The starting design is a nanobody that the model cannot place with confidence on its target, a DUF4156 domain-containing protein from the Erythrobacter/Porphyrobacter group. All structures and binding outcomes here come from a structure prediction model rather than from experiments.

Target sequence, possibly one domain of the protein: MLGLTFAALALLAQTSEIVWRDAETVEVTVTFAAKDRGNPFPQGTALLKARAAEACGDKGTPAAQGEPVVTGIAMAGGKPQVSMSGVYACRKS

Starting nanobody: QLQLVESGGGLVQAGGSMRLSCAASRNANLVQSGWHRQAPGKQRELVAKIAFVFTYYADSVKGRFTISRDNTKNTVYLQMNSLKVEDTAVYYCAAYDNDEKRYYWGQGTQVTVSS

A model of the two together, with the target as the first chain:
């Protein structure tokens, strides 16, 4: 009952998903309500990096493998809901 | 393979205008595409990008440059107004193919702004 409520997901207006491409490389997708209708990239990049860091954990620090991309847009609650994806290599220093 | 062909570059006086075009070789998904530039001795920088309904401009070009897309012609444009000598660079078109999950790049076109 606890962390799986629809209300919690809807209230955050943020979700994320990860897919491991190999042992050290993760593809991260975030979905969020865009604050700036003209430029979702600063908000989305910050969310992607944070989620990539969580996914990497002890595997290292996430290093972006190219620019993040928009993967989807939907309208919800009067704001665009944007999905963005990035690929990150977990690198030990 | 997607090919991108830039056109429209050349020599222009400061204060002038120029429009760059980037045509895709097939009915490509140009919903995520943009323009980068590289001045001599500098790193390549993003100038303008269109991603679905969103646009982005580097601070140095806001209010002077406009990116647009014509899906019927598979073409992305960069309208450059109030050009400055600092805008001199090779301009590259880039487009992201969502199905292949990779970027394609044009060959670049030179823009030279003379004082």
């Amino acid at each position: 009952m606890l962390g799986l409520t629809f209300a919690a997901l809807a209230l955050l207006a943020q979700t994320s998903e990860i897919v491991w491409r190999d042992a050290e490389t993760v593809e991260v997708t975030v979905t969020f309500a865009a604050k700036d209708r003209g430029n979702p990239f600063p908000q989305g990049t910050a969310l992607l990096k944070a989620r990539a860091a969580e996914a990497c954990g002890d595997k290292g620090t996430p290093a972006a493998q190219g620019e993040p991309v928009v993967t989807g847009i939907a309208m919800a609650g009067g704001k665009p809901q944007v999905s963005m994806s990035g690929v990150y290599a977990c690198r030990k220093s | 393979q997607l090919q991108l062909v830039e056109s429209g570059g050349g020599l222009v006086q400061a204060g002038g205008s120029m429009r760059l075009s980037c045509a895709a070789s097939r009915n490509a998904n140009l919903v995520q595409s943009g323009w980068h530039r590289q001045a001599p001795g500098k790193q390549r920088e993003l100038v303008a990008k269109i991603a679905f309904v969103f646009t982005y401009y580097a601070d140095s070009v806001k209010g002077r440059f406009t990116i647009s897309r014509d899906n019927t012609k598979n073409t992305v444009y960069l309208q450059m107004n109030s050009l400055k000598v600092e805008d001199t660079a090779v301009y590259y078109c880039a487009a992201y193919d969502n199905d292949e999950k990779r970027y394609y790049w044009g060959q670049g076109t030179q823009v030279t702004v003379s004082s």

Residues are numbered sequentially along each chain, not by an antibody scheme, and belong to the binder unless called the target's. CDR1, CDR2 and CDR3 are the nanobody's three binding loops. Each design mutates the best one so far, the incumbent, and is compared with it.

What do Q32E in CDR1 and N98K in CDR3 do? With no reliable starting pose, neither Gln32 nor Asn98 has contacts to go by.

Prediction: This design is far more likely to bind, by the model, and becomes the incumbent. Glu32 rests against target Val69 and hydrogen-bonds to the backbone of target Val70, while Lys98 only grazes target Thr71. Glu32 may anchor the binder to this target strand, although the two mutations cannot be credited separately.

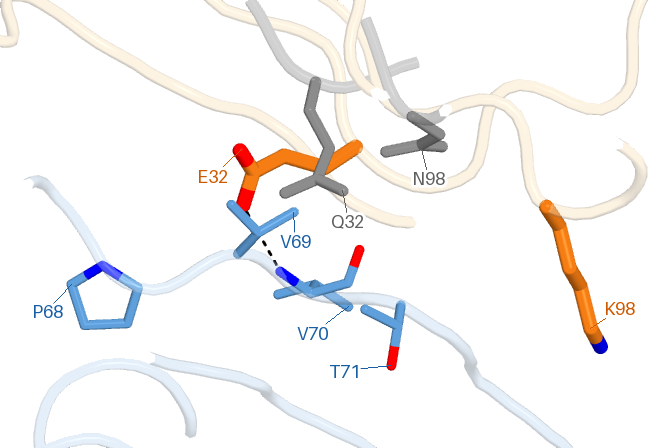
Q32E and N98K beside target Val69, Val70 and Thr71, with old side chains gray, new ones orange and target residues blue. These views use one predicted model apiece and draw its polar contacts as dashes; some don't hold up in repeat predictions, and the text doesn't count them.

What follows from Y56A and Y96R? Tyr56 in CDR2 lies against target Phe41, a helix residue, and Tyr96 in CDR3 covers target Val69 and Thr71.

Prediction: A large predicted loss leaves the incumbent in place. The binder no longer has a dependable pose from which to read contacts. Both mutations remove an aromatic ring, which probably costs packing on the helix, the strand or both.

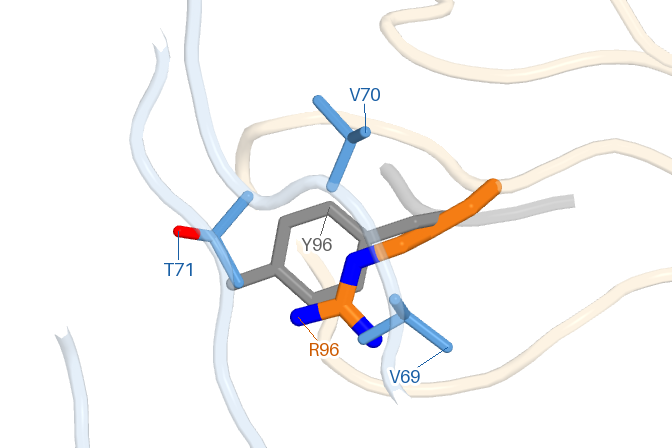
Y96R beside target Val69, Val70 and Thr71.

How do V31I and F54V fare? Val31 in CDR1 sits along target Val70, Thr71 and Gly72, while Phe54 in CDR2 meets target Pro40, Phe41 and Pro80.

Prediction: Predicted binding is much weaker, and neither mutation is kept. The model cannot settle on a placement. Both positions stay hydrophobic, so shape is the likely issue: isoleucine may crowd the strand, or valine may fail to fill the ring's space.

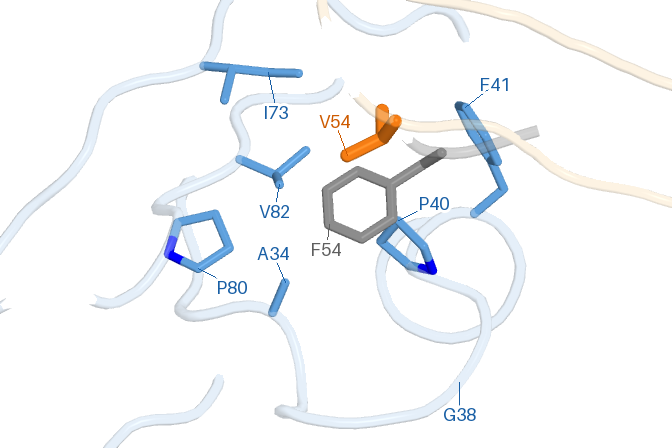
F54V among target Pro40, Phe41, Ile73 and Pro80.

What happens with E32D and T55P? Glu32 touches target Val69 and bonds to the backbone of target Val70, and the backbone of Thr55 in CDR2 hydrogen-bonds to target Asn39.

Prediction: The pair is predicted to diminish binding sharply and is discarded. The pose becomes uncertain. Aspartate is one carbon shorter than glutamate and may fall short of the strand, while proline restricts the backbone and has no amide hydrogen to donate.

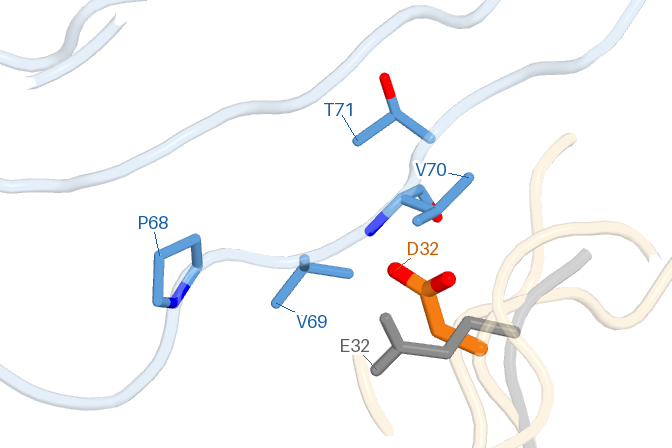
E32D, overlaid on the earlier design's pose, near target Val69 and Val70.

What is the effect of A51R, Y56I and Y103P? Ala51 in CDR2 touches target Phe41 and Val70, Tyr56 shares target Phe41, and Tyr103 in CDR3 leans on target Val69.

Prediction: The model finds this design much less likely to bind, so the incumbent stands. No trustworthy pose emerges. Arginine may be too bulky for alanine's place, though the lost ring at 56 or a proline in CDR3 could also be responsible.

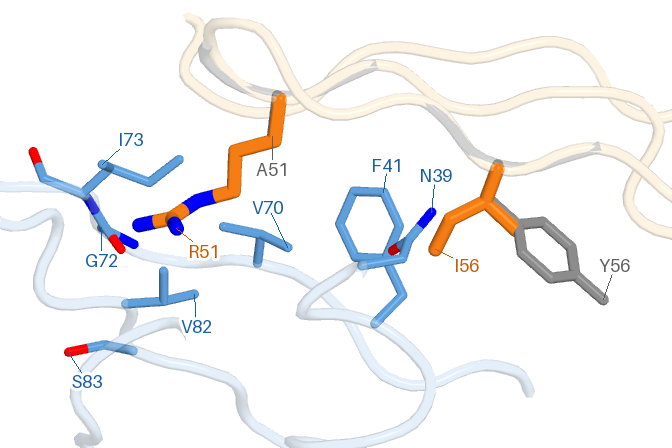
A51R and Y56I, overlaid on the earlier design's pose, near target Phe41 and Val70.

What about A51I, Y56Q and Y103W? The same residues are replaced: Ala51 against target Phe41 and Val70, Tyr56 against target Phe41, and Tyr103 against target Val69.

Prediction: Again the predicted loss is large, and the mutations are dropped. The binder has no clear placement even with an aromatic residue at 103. Like the previous design, this one enlarges Ala51 and removes the Tyr56 ring, which suggests disturbed packing around target Phe41.

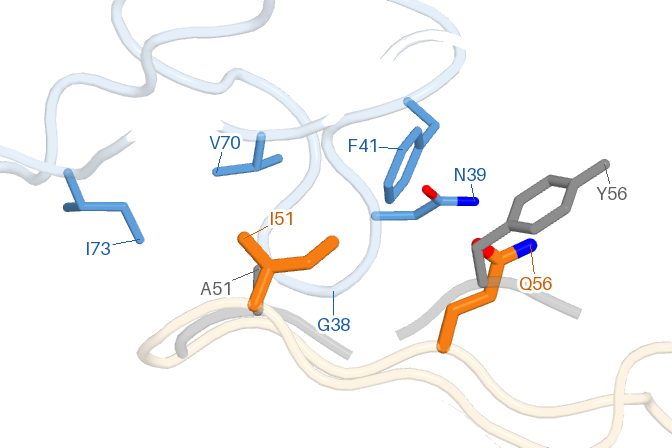
A51I and Y56Q near target Asn39, Phe41 and Val70.

How does the binder respond to F52S and Y96W? Phe52 in CDR2 contacts target Ile73 and Met75, and Tyr96 lies over target Val69 and Thr71.

Prediction: Predicted binding is stronger, and this design takes over as incumbent. Trp96 keeps both of tyrosine's contacts and adds a hydrogen bond to the backbone of target Thr71. Ser52 still touches target Ile73 but gives up target Met75. Elsewhere, Glu32 gains packing against target Val70, and Phe54 against target Asn39. Tryptophan offers a broad ring with an NH donor, a plausible match for an exposed strand, though the smaller serine may also let CDR2 settle closer.

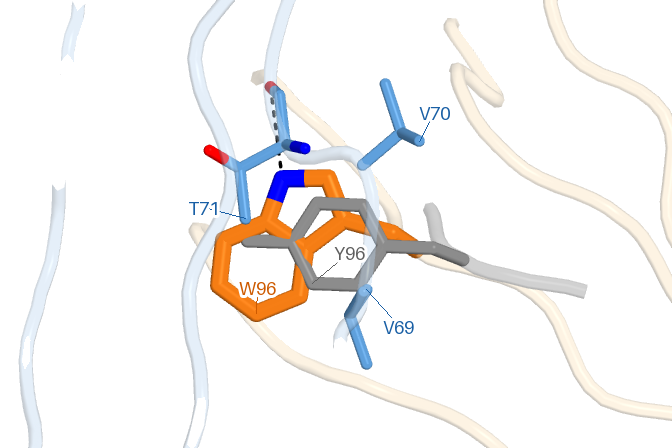
Y96W beside target Val69, Val70 and Thr71.

What comes of E32S and F54N? Glu32 holds target Val69 and Val70, with a hydrogen bond to the latter's backbone. Phe54 now spans target Gly38, Asn39, Pro40, Phe41, Ile73 and Pro80.

Prediction: Binding is far less likely, by the model, and the incumbent is unchanged. No firm pose remains. Serine is probably too short for glutamate's hydrogen bond, and small, polar asparagine seems a poor substitute for a ring in largely nonpolar surroundings.

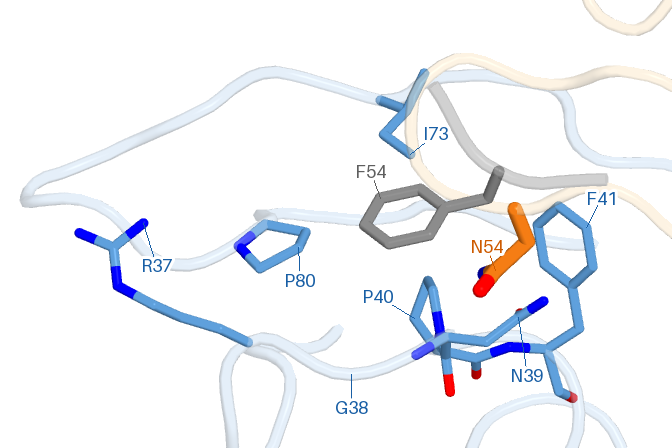
F54N, overlaid on the earlier design's pose, among target Pro40, Phe41, Ile73 and Pro80.

Where do A51V and S52R lead? Ala51 sits against target Phe41 and Val70, and Ser52 against target Ile73.

Prediction: They bring a steep predicted loss and are set aside. The model is unsure where the binder goes. Even valine may overfill position 51. Position 52 has already accommodated phenylalanine, so any trouble from arginine may reflect charge or shape more than bulk.

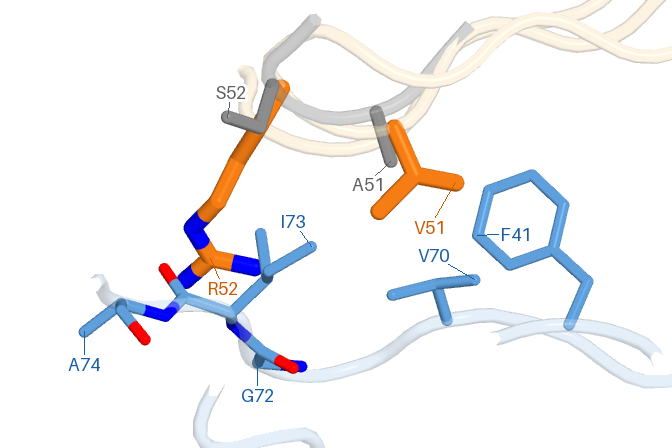
A51V and S52R, overlaid on the earlier design's pose, near target Phe41, Val70 and Ile73.

What do N29I, V53E and R102Q change? Asn29 in CDR1, Val53 in CDR2 and Arg102 in CDR3 make no consistent contact with the target.

Prediction: Predicted binding is weaker, so the incumbent stays. The new residues make no lasting contact either, but Phe54 loses its packing against target Gly38 and Asn39. An indirect shift in loop shape is possible, though the contacts do not show which mutation would cause it.

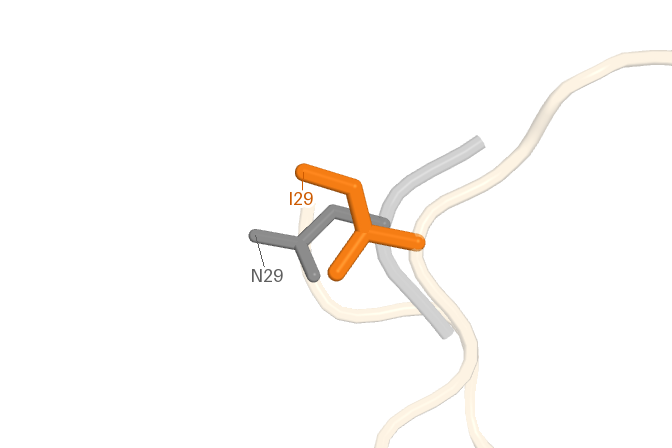
N29I, with no target residue near enough to draw.

How do V31I, A51M and Y103V turn out? Val31 lines target Val70, Thr71 and Gly72, Ala51 meets target Phe41 and Val70, and Tyr103 touches target Val69.

Prediction: Together they are predicted to diminish binding greatly, and none is carried forward. The complex has no reliable arrangement. Added bulk at 31 or 51 may push the binder off the strand, in line with earlier designs that enlarge these residues.

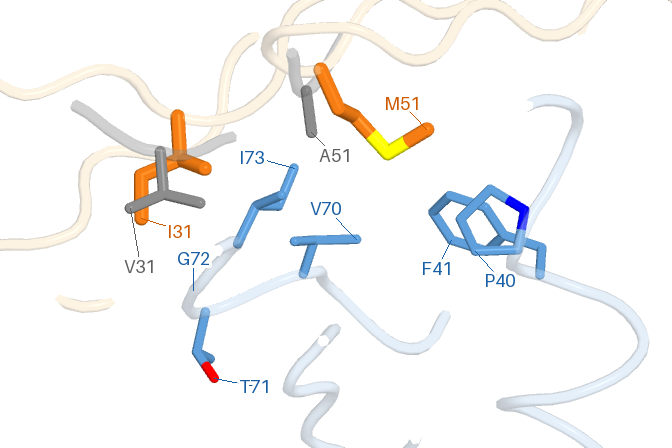
V31I and A51M near target Phe41, Val70, Thr71 and Gly72.

What results from V53E, D99E and Y103R? Val53 and the CDR3 residue Asp99 have no regular partner on the target, while Tyr103 rests on target Val69.

Prediction: This combination is predicted to boost binding and becomes the incumbent. Arg103 keeps the contact with target Val69, presumably through the hydrocarbon part of its side chain, and Tyr56 gains one with target Glu67. Glu53 and Glu99 form no stable contacts, and the cause of the gain is unclear. V53E has now appeared in both a loss and a gain, a reminder that a mutation cannot be judged from its group's result.

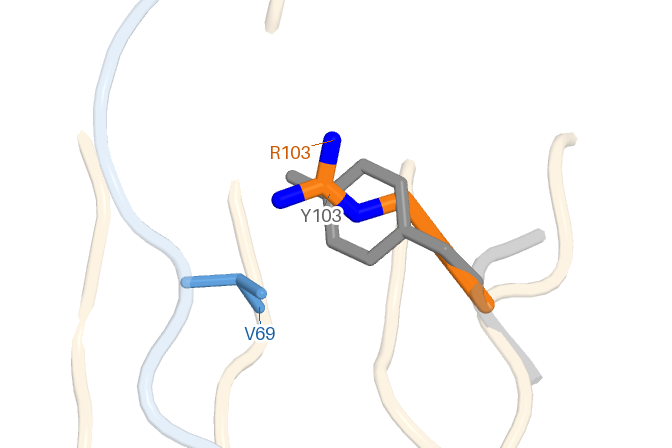
Y103R beside target Val69.

What happens when CDR2 takes F54N, T55D and Y56L? Phe54 covers target Gly38 through Phe41, Ile73 and Pro80. The Thr55 backbone bonds to target Asn39, and Tyr56 touches target Phe41 and Glu67.

Prediction: The design is much less likely to bind, by the model, and is not kept. Its position on the target is unresolved. Removing both rings from around target Phe41 probably strips away much of the hydrophobic interface.

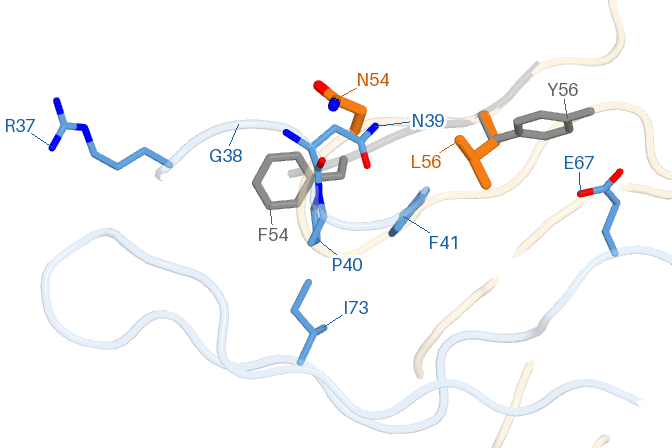
F54N and Y56L, overlaid on the earlier design's pose, near target Asn39, Pro40, Phe41 and Glu67.

How do V31S, A51D and K98T compare with the incumbent? Val31 runs along target Val70 through Gly72, Ala51 abuts target Phe41 and Val70, and Lys98 just brushes target Thr71.

Prediction: Predicted binding is far weaker, and the incumbent holds. The model offers no convincing pose. Aspartate at 51 would put a charge against nonpolar side chains, which is usually costly, and serine at 31 may give up useful packing.

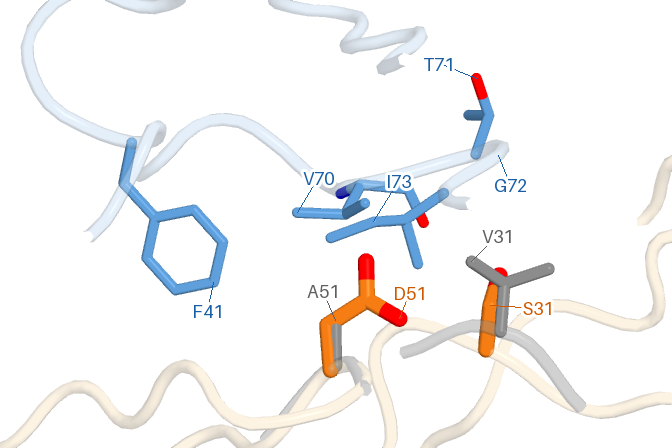
A51D and V31S, overlaid on the earlier design's pose, near target Phe41, Val70 and Thr71.

What do S52R and F54A do together? Ser52 touches target Ile73, which Phe54 also contacts along with target Gly38 through Phe41 and Pro80.

Prediction: A large predicted loss rules out the pair. The binder's placement is again in doubt. Alanine would leave most of the ring's space empty, and arginine nearby apparently cannot compensate.

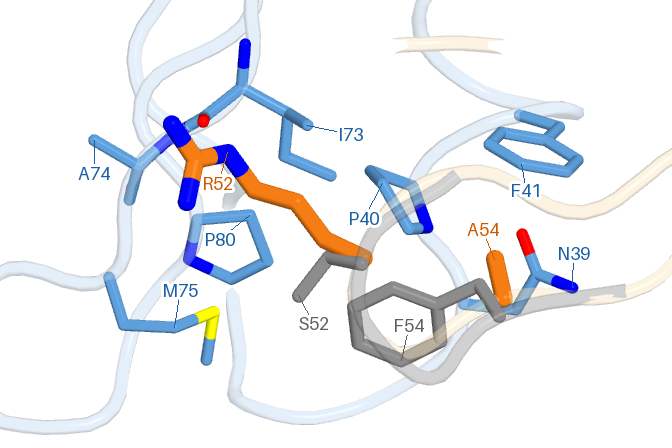
F54A and S52R, overlaid on the earlier design's pose, near target Pro40, Phe41, Ile73 and Met75.

What is the outcome of K49E, A51T and F54M? Lys49 in CDR2 lies against target Phe41 and hydrogen-bonds to the backbone of target Pro68. Ala51 meets target Phe41 and Val70, and Phe54 fills the patch around target Pro40, Phe41 and Ile73.

Prediction: These mutations are predicted to diminish binding severely, so the incumbent remains. No well-defined pose survives. Glutamate cannot normally replace lysine as a donor to a backbone carbonyl, threonine may crowd position 51, and methionine lacks phenylalanine's flat face. Any of these could contribute.

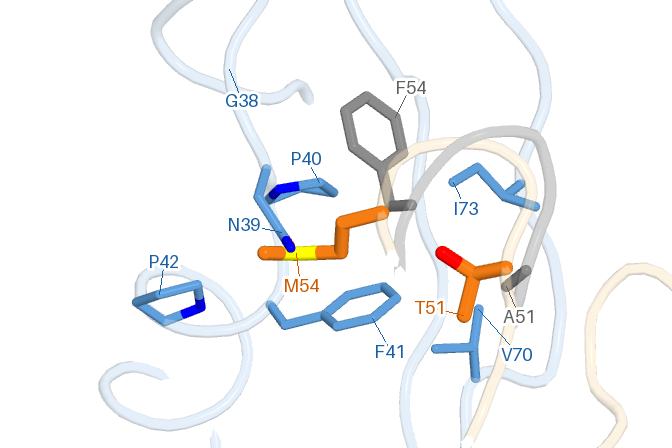
F54M and A51T, overlaid on the earlier design's pose, near target Pro40, Phe41, Val70 and Ile73.

The best design overall carries Q32E, F52S, V53E, Y96W, N98K, D99E and Y103R. The model is confident of its interface and finds it far more likely to bind than the starting nanobody.

Final sequence: QLQLVESGGGLVQAGGSMRLSCAASRNANLVESGWHRQAPGKQRELVAKIASEFTYYADSVKGRFTISRDNTKNTVYLQMNSLKVEDTAVYYCAAWDKEEKRRYWGQGTQVTVSS

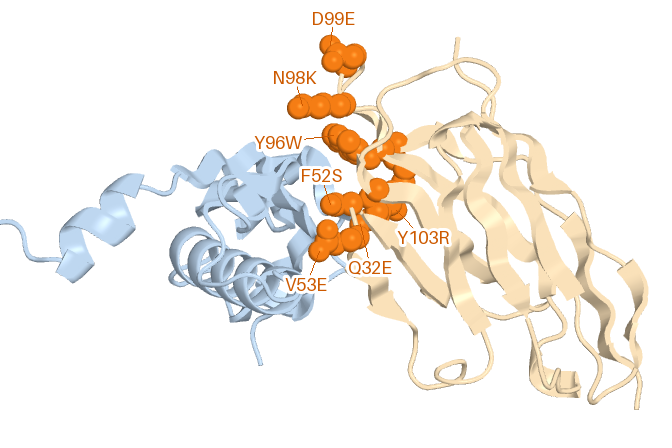
The final complex, with the target pale blue, the binder pale orange and side chains that differ from the start as orange spheres.

The predictions favor a binder that combines hydrophobic packing around target Phe41 with hydrogen bonds to the target backbone from Pro68 to Thr71. CDR2 supplies much of the packing, with aromatic rings at 54 and 56 and a small alanine at 51, while the Thr55 backbone bonds to target Asn39. The bonds to the target backbone come from long or large side chains: Lys49, Glu32 and Trp96. Compact Val31 lies along the strand, and framework Leu46 touches target Glu67. Positions 52 and 103 appear more permissive, since serine and arginine respectively replace their rings in improved designs.

The predictions disfavor designs that enlarge Ala51, remove the ring at 54, 56 or 96, shorten Glu32, replace Val31, reverse the charge of Lys49, or put arginine at 52 or proline at 55 or 103. All of these changes come with other mutations, so the firmest guidance is what recurs most: keep position 51 small, and keep the rings at 54 and 56 against target Phe41.